# Fitting a helical minibinder to a DUF3795 protein

The site on this DUF3795 domain-containing protein from Oscillospiraceae poses a mixed chemical problem. Its helices present aromatic and aliphatic side chains beside charged ones, while its loops expose polar backbone. A binder has to cover the oily parts and compensate any polar group that it cuts off from water.

Target sequence: MQERVELLAPCGVYCGLCSRYLAAKKPCGGCRGPAAQLAVSCQKCAIRGCVQARGAGGCLTCASWPCKKLLPLYKNYRRRYQVDLPAFVAHIKTVGKPRALAALQESHRCPACGRLFSLQDGCCLHCLKKE

Starting binder: NDFEELKKYFLYQIFKVFKRKKNSKRVMLSLKNFLRIYRRAFKEGDYADLIYAAPVMINLLKR

In silico complex, binder last:
């Protein structure tokens, strides 16, 4: 699957590798899409709301980055999933969005079956469950 | 050279995890993924993606 810049959330999470986006049943549409297509817990996201209220393109170019709204998100991704979102933002700034997304996506591709695995899973559950 | 040292460091992390977790399939899949990304960087002579991706793959392995 080709990487999609429109699936890069304002906060720096790549929705294309979010478990809710990758879900087989009622997948999330991505944080830049219609609110009705978001997971219920994401519909009230303060970060998404801040970006919309300001008419901004996202948080990565905000002068206050990383702000008090972002810090808990970044801490939670590091604690729960061992995902370093600030490091990914730095890579985006170094090589650009399309290339950084491609690199992130390829680090989450199963070498046995070619399926993408989510940031949340951290491994290809399809192949690991096959024994 | 610098990318050979990165390869050595990644392999060291692989062995450390293998000793602790006993999950050889997970370790082998992680190694295959690292080598695929490494070979691309070596062929293209551009290591920016590998420098980013190697810590990512180590973190995934440790989970």
């Amino acid at each position: 699957m080709q990487e999609r810049v429109e699936l890069l959330a304002p906060c720096g999470v790549y929705c294309g590798l979010c478990s809710r986006y990758l879900a087989a049943k009622k997948p999330c549409g991505g944080c830049r899409g219609p609110a009705a297509q978001l997971a219920v817990s994401c519909q009230k996201c303060a970060i998404r709301g801040c970006v919309q209220a300001r008419g901004a393109g996202g948080c990565l170019t905000c002068a206050s980055w990383p702000c008090k709204k972002l810090l808990p998100l970044y801490k939670n991704y590091r604690r729960r999933y061992q995902v370093d979102l600030p490091a990914f933002v730095a890579h985006i700034k170094t090589v650009g969005k399309p290339r950084a997304l491609a690199a992130l996506q390829e680090s989450h591709r199963c070498p046995a079956c070619g399926r993408l695995f989510s940031l949340q899973d951290g491994c290809c559950l399809h192949c690991l469950k096959k024994e | 050279n610098d990318f050979e040292e990165l390869k050595k460091y990644f392999l060291y992390q692989i062995f450390k995890v293998f000793k602790r977790k006993k999950n050889s399939k997970r370790v082998m899949l992680s190694l295959k993924n690292f080598l695929r990304i490494y070979r691309r960087a070596f062929k293209e002579g551009d290591y920016a993606d590998l420098i980013y991706a190697a810590p990512v793959m180590i973190n995934l392995l440790k989970r």

All structures and outcomes here come from computation, not measurement. Each step mutates the incumbent, the best design so far. Positions up to 63 belong to the binder, and every higher number mentioned belongs to the target.

At the start, the binder's second helix runs past target E106, S107 and P111. Its third helix reaches from target F88 and H91 to Q82 and F117.

## Step 1: N33H+D46T+L60P

With N33H+D46T+L60P, the design ranks far worse and is dropped. In the incumbent, N33 hydrogen-bonds to the target's S107 backbone, loop residue D46 forms a salt bridge with R99, and L60 rests against F117 and G122. The variant cannot be placed reliably, so its contacts are unknown. Proline lacks a backbone NH and may disrupt the third helix, but its effect cannot be separated from the other two.

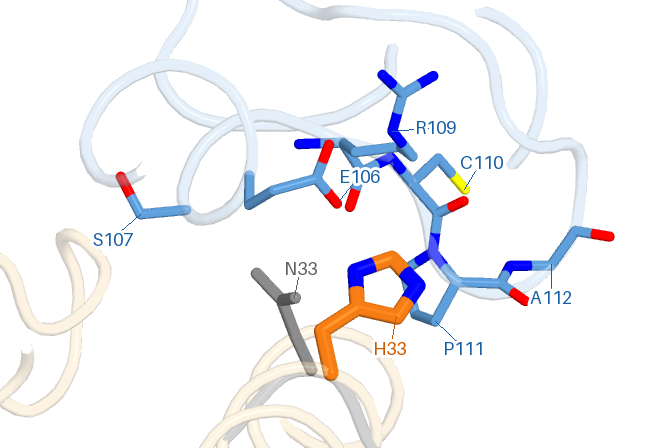
N33H overlaid on the earlier pose near target S107 and P111, with the old side chain gray, the new one orange and target residues blue. In every panel, a dashed line is a polar contact in that particular model; a bond that most other predictions lack is treated as absent in the text.

## Step 2: N33W+N59Y

N33W+N59Y makes the design far less likely to bind, by the model. Both asparagines hydrogen-bond to target backbone, N33 from the second helix to S107 and N59 from the third to Q82. Bulky aromatic rings may not fit where these small amides sit, though no dependable pose emerges to show it. The incumbent stays.

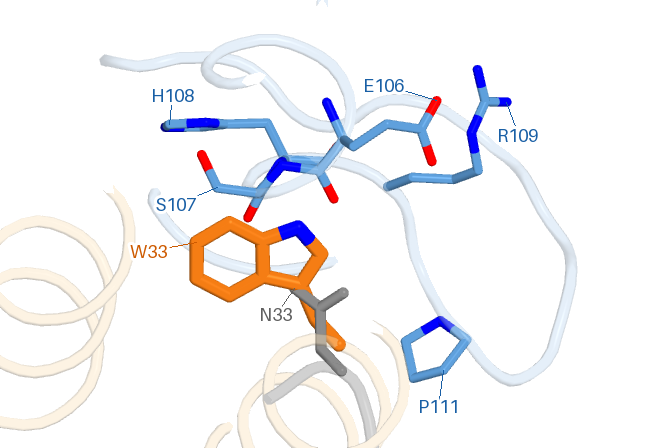
N33W overlaid on the earlier pose, beside target E106, S107 and P111.

## Step 3: R63E

The single mutation R63E ranks far worse. The binder's terminal arginine lies against target Y81 and Q82 and hydrogen-bonds to the backbone of Y81, L119 and Q120. Glutamate is negative and its side chain cannot donate to backbone carbonyls. That is a plausible cause, although the variant's placement is uncertain. R63 is retained.

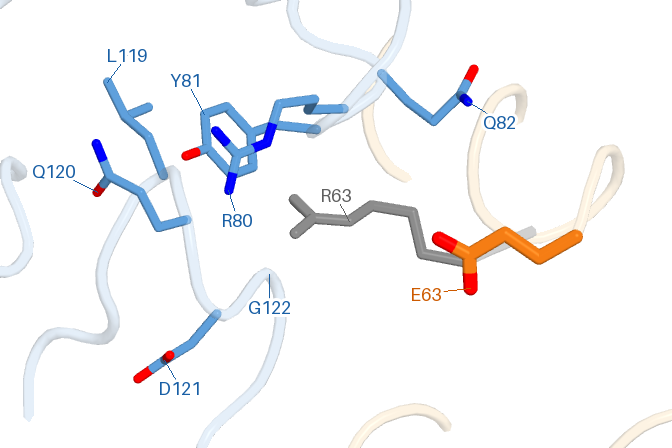
R63E superimposed on the earlier pose, among target Y81, L119 and Q120.

## Step 4: L60Q

By the model, L60Q is far more likely to bind, and it becomes the incumbent. Leucine, near the end of the third helix, offers only nonpolar contact with target F117 and G122. Glutamine preserves that contact and adds hydrogen bonds to H108 and the backbone of S107. The gain probably comes from an amide that satisfies polar groups which leucine cannot.

Elsewhere, binder K25 and R26 settle against target C127 and L128 respectively, while N33 gives up its own bond to the S107 backbone.

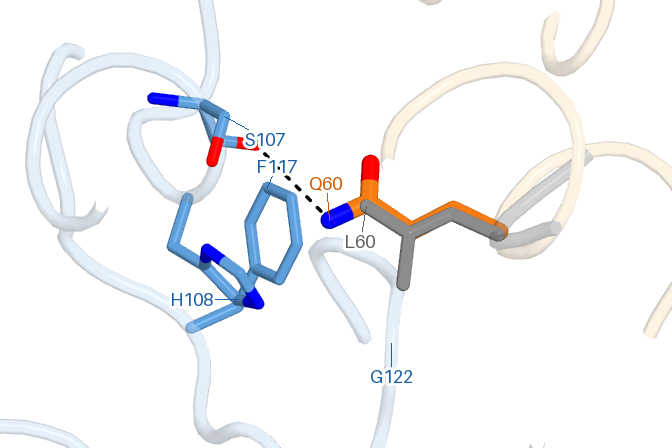
L60Q with target S107, H108, F117 and G122.

## Step 5: R26A+R63I

R26A+R63I ranks far worse than the new incumbent and is discarded. On the second helix, A26 still reaches target L128 but loses C123. I63 only grazes D121 and G122, without arginine's backbone bonds or its contact with Y81 and Q82. The loss at 63 looks more serious, but neither mutation is tested alone.

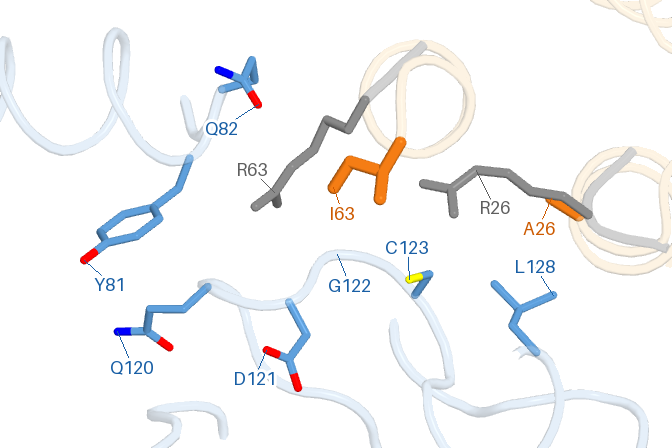
R63I and R26A with target Y81, D121, G122, C123 and L128.

## Step 6: V17A+Y52F

The pair V17A+Y52F ranks better, and both mutations are carried forward. Position 17, on the first helix, has no lasting target contact before or after. On the third helix, F52 keeps tyrosine's contacts with target F88, H91 and L104, and trades A87 for A103. Removing the hydroxyl may suit this largely nonpolar patch, though V17A could contribute through the binder's own fold.

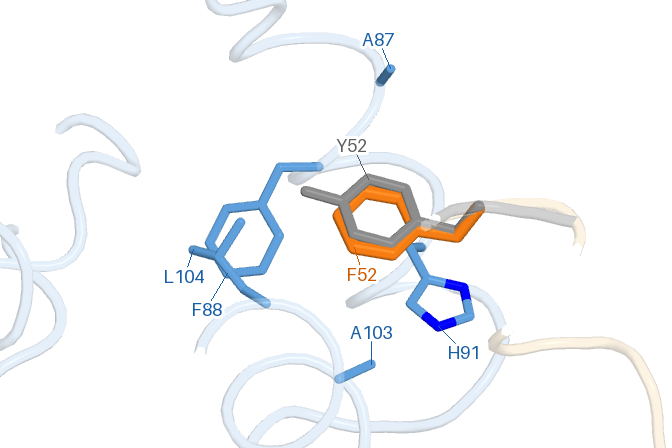
Y52F among target A87, F88, H91, A103 and L104.

## Step 7: R20A+R63Q

After R20A+R63Q, the design ranks about the same, so the incumbent stands. Position 20 on the first helix has no steady target partner in either form. Q63 stays against target Y81 and Q82, keeps the Y81 backbone bond, and bonds to the G122 backbone in place of L119 and Q120. This suggests that a neutral donor can stand in for arginine.

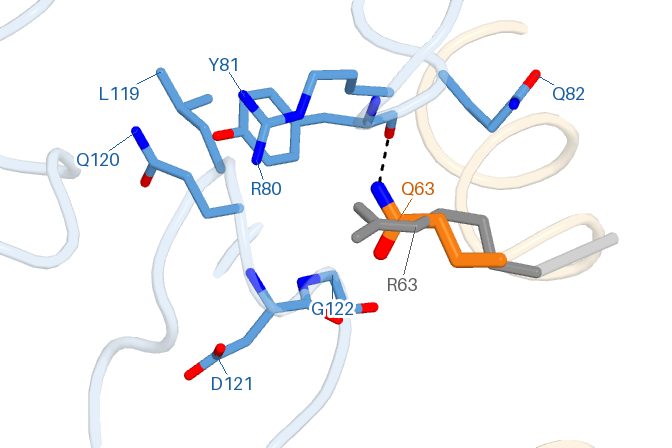
R63Q with target Y81, Q82, L119, Q120 and G122.

## Step 8: N59T+K62R+R63A

The model finds N59T+K62R+R63A far less likely to bind, and it is set aside. In the incumbent, all three residues meet target Q82, with N59 bonding to its backbone, K62 brushing it and R63 lying alongside. Alanine has no side-chain donor, and branched threonine may miss asparagine's bond. Without a trustworthy pose, these remain guesses.

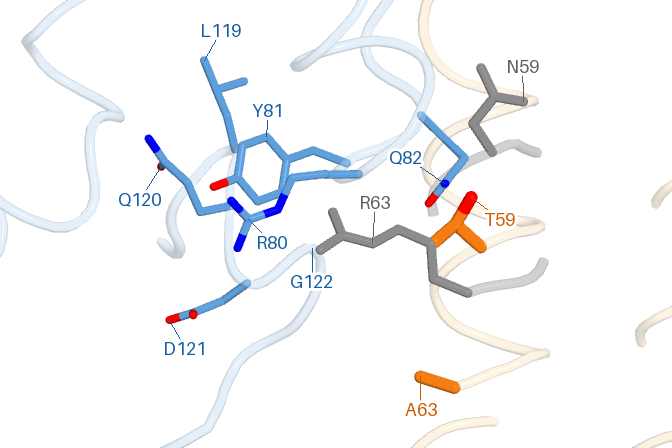
R63A and N59T near target Y81, Q82 and Q120.

## Step 9: L29I+R36H

L29I+R36H ranks far worse, leaving the incumbent in place. On the second helix, L29 leans on target P111, while R36 forms a salt bridge with E106 and bonds to its backbone. Histidine is shorter and mostly neutral, so it probably cannot sustain that pairing. Isoleucine's branching may also alter the fit against proline. The model settles on no clear arrangement that would tell these apart.

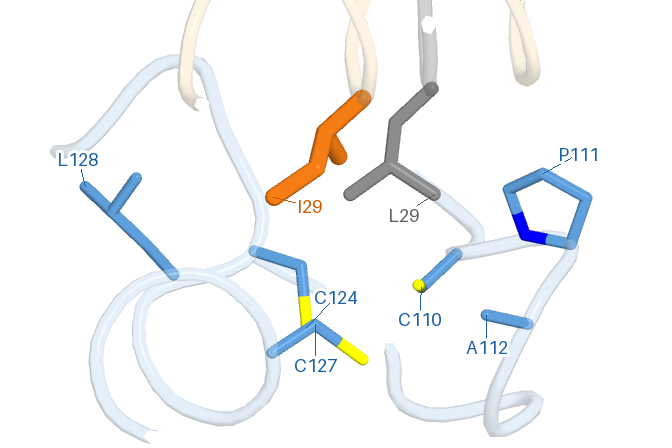
L29I near target P111, C127 and L128.

## Step 10: N59V+R63K

A design carrying N59V+R63K is far less likely to bind, by the model, and is not kept. Valine's side chain cannot replace the bond from N59 to the target's Q82 backbone. Lysine keeps the charge of R63 but lacks the broad, flat donor group that spans Y81, L119 and Q120. The new contacts are unresolved, and either change could be responsible.

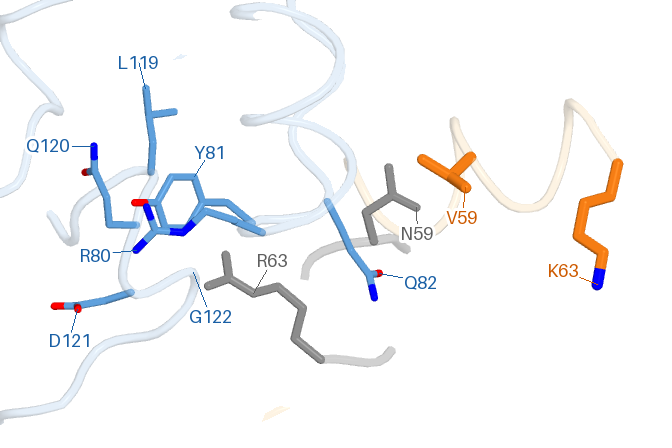
R63K and N59V overlaid on the earlier pose, near target Y81, Q82, L119 and Q120.

## Step 11: N23E+R36K+R63W

Together, N23E+R36K+R63W rank far worse, and the incumbent holds. Loop residue N23 only skims target L128, whereas R36 pairs with E106 and R63 bonds to loop backbone. Lysine may reproduce the E106 pairing poorly, and tryptophan may be too bulky for the loops. The variant has no reliable placement to confirm either idea.

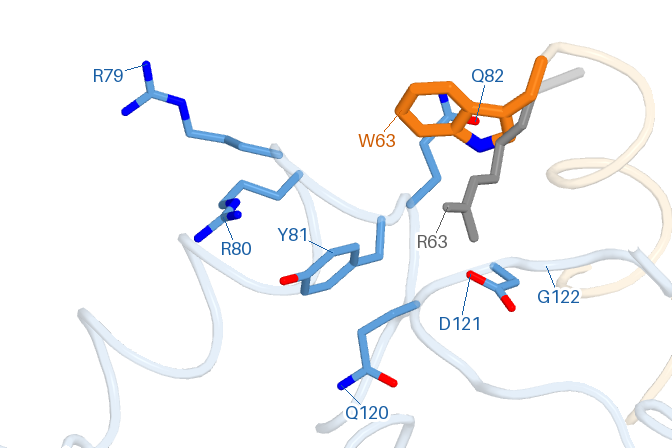
R63W superimposed on the earlier pose, beside target Y81, Q82, Q120 and D121.

## Step 12: A48Y+F52L

A48Y+F52L ranks worse and is dropped. On the third helix, Y48 rests against target R99, where alanine only brushes H91, V95 and R99. L52 keeps H91 and A103 but loses F88 and L104, which suggests that leucine fills the patch less fully than a ring does.

Other shifts may contribute. Binder D49 loses its hydrogen bond to target H91, I37 moves from S107 to E106, and R36 comes up against the like-charged R109.

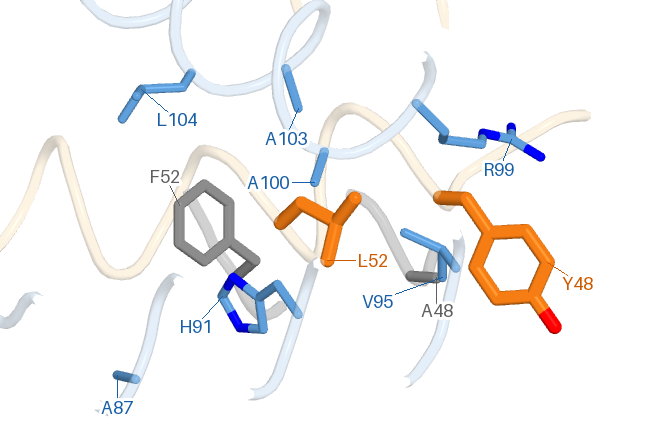
F52L and A48Y with target H91, R99, A103 and L104.

## Step 13: F15E+D49T+A53V

With F15E+D49T+A53V, the design is more likely to bind, by the model, and takes over as incumbent. Position 15 on the first helix has no steady target contact either way. On the third helix, T49 gives up aspartate's salt bridge to target R99 and hydrogen bond to H91, and merely grazes A103. V53 fits against A103 and S107, where alanine hardly reaches S107. Binder M57 and I37 also gain contact with S107 and E106 respectively.

Closer packing may outweigh the lost polar bonds, but no single mutation can be credited.

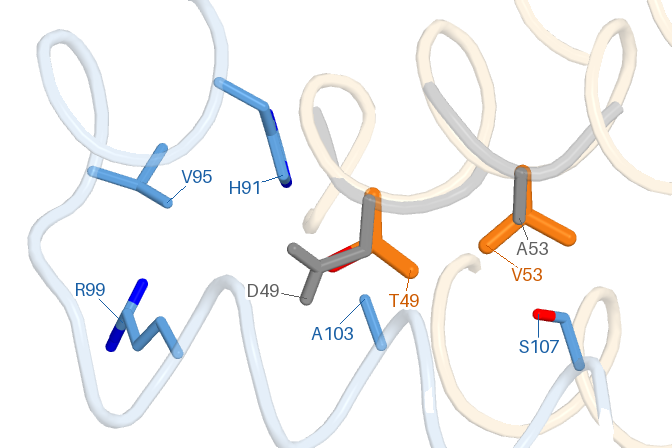
D49T and A53V with target H91, R99, A103 and S107.

## Step 14: L29A+I37L

Against this incumbent, L29A+I37L ranks far worse and is rejected. A29 still touches target P111, but L37 loses isoleucine's hold on E106 and S107. Binder K25 also lets go of C127 and L128, and N33 of P111. Losses spread along the second helix suggest that it sits less snugly, through either mutation or both.

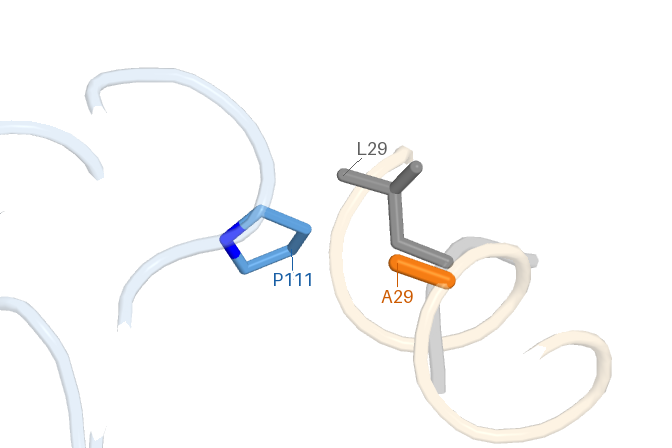
L29A beside target P111, with the old binder overlaid on the new pose.

## Step 15: S30I+R63Q

S30I+R63Q leaves the ranking essentially unchanged and is not adopted. Position 30 on the second helix has no persistent target contact with either side chain. The incumbent's R63 now bonds to the backbone of target D121 as well as Y81, L119 and Q120. Q63 bonds to that of Y81, Q120 and G122, apparently an adequate substitute, while N33 regains its S107 backbone bond.

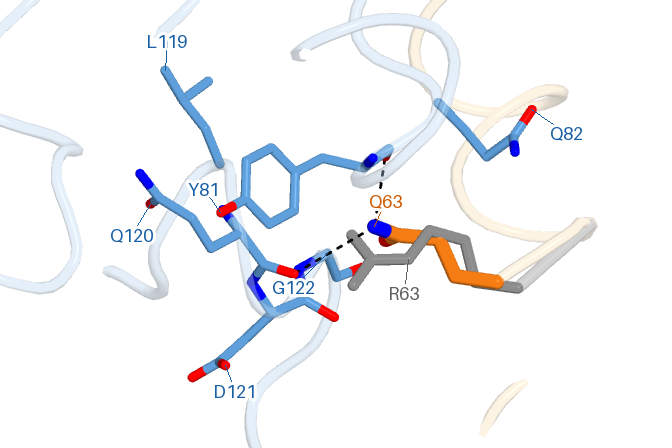
R63Q among target Y81, Q120, D121 and G122.

## Step 16: R63Q

On its own, R63Q is about as likely to bind as the incumbent, by the model, and arginine stays. Here glutamine makes only glancing contact with target Q120, D121 and G122, and binder K25 loses contact with E131. The contacts do not explain the unchanged rank, which cautions against treating any particular bond from position 63 as essential.

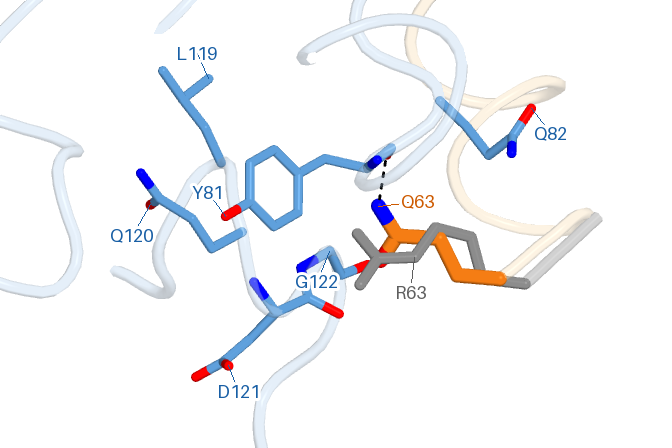
R63Q beside target Q120, D121 and G122.

## The resulting design

The best design is the one from step 13. It carries F15E+V17A+D49T+Y52F+A53V+L60Q, ranks far better than the start, and has a confidently predicted interface.

Final binder: NDFEELKKYFLYQIEKAFKRKKNSKRVMLSLKNFLRIYRRAFKEGDYATLIFVAPVMINQLKR

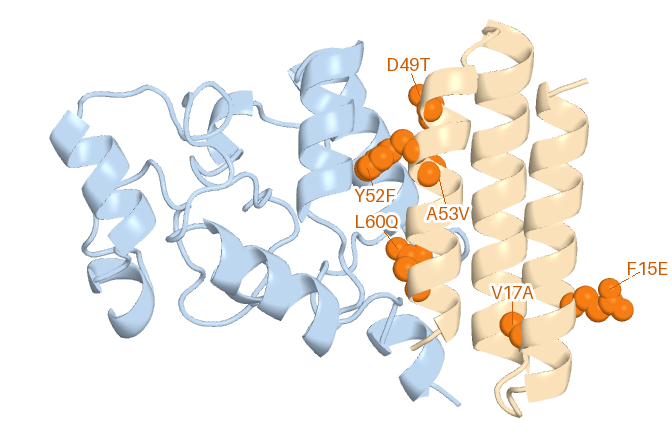
The whole final complex, with the target pale blue, the binder pale orange and side chains that differ from the start as orange spheres.

## What this target wants

On the binder's third helix, the predictions most clearly favor glutamine at 60, which covers target F117 and G122 while bonding to S107 and H108. With less certainty, since these changes come in combinations, they favor phenylalanine at 52 against F88 and L104, and a compact nonpolar residue such as valine at 53. The salt bridge from position 49 appears dispensable.

Near the terminus, the favored designs keep asparagine at 59 for the target's Q82 backbone, and arginine or glutamine at 63. On the second helix, they keep K25 by C127, L29 and N33 by P111, R36 paired with E106, and I37 against E106 and S107.

The predictions argue directly against glutamate at 63. Combined mutations also warn against proline at 60, large rings at 33 and 59, nonpolar residues at 63, and seemingly conservative swaps at 29, 36 and 37.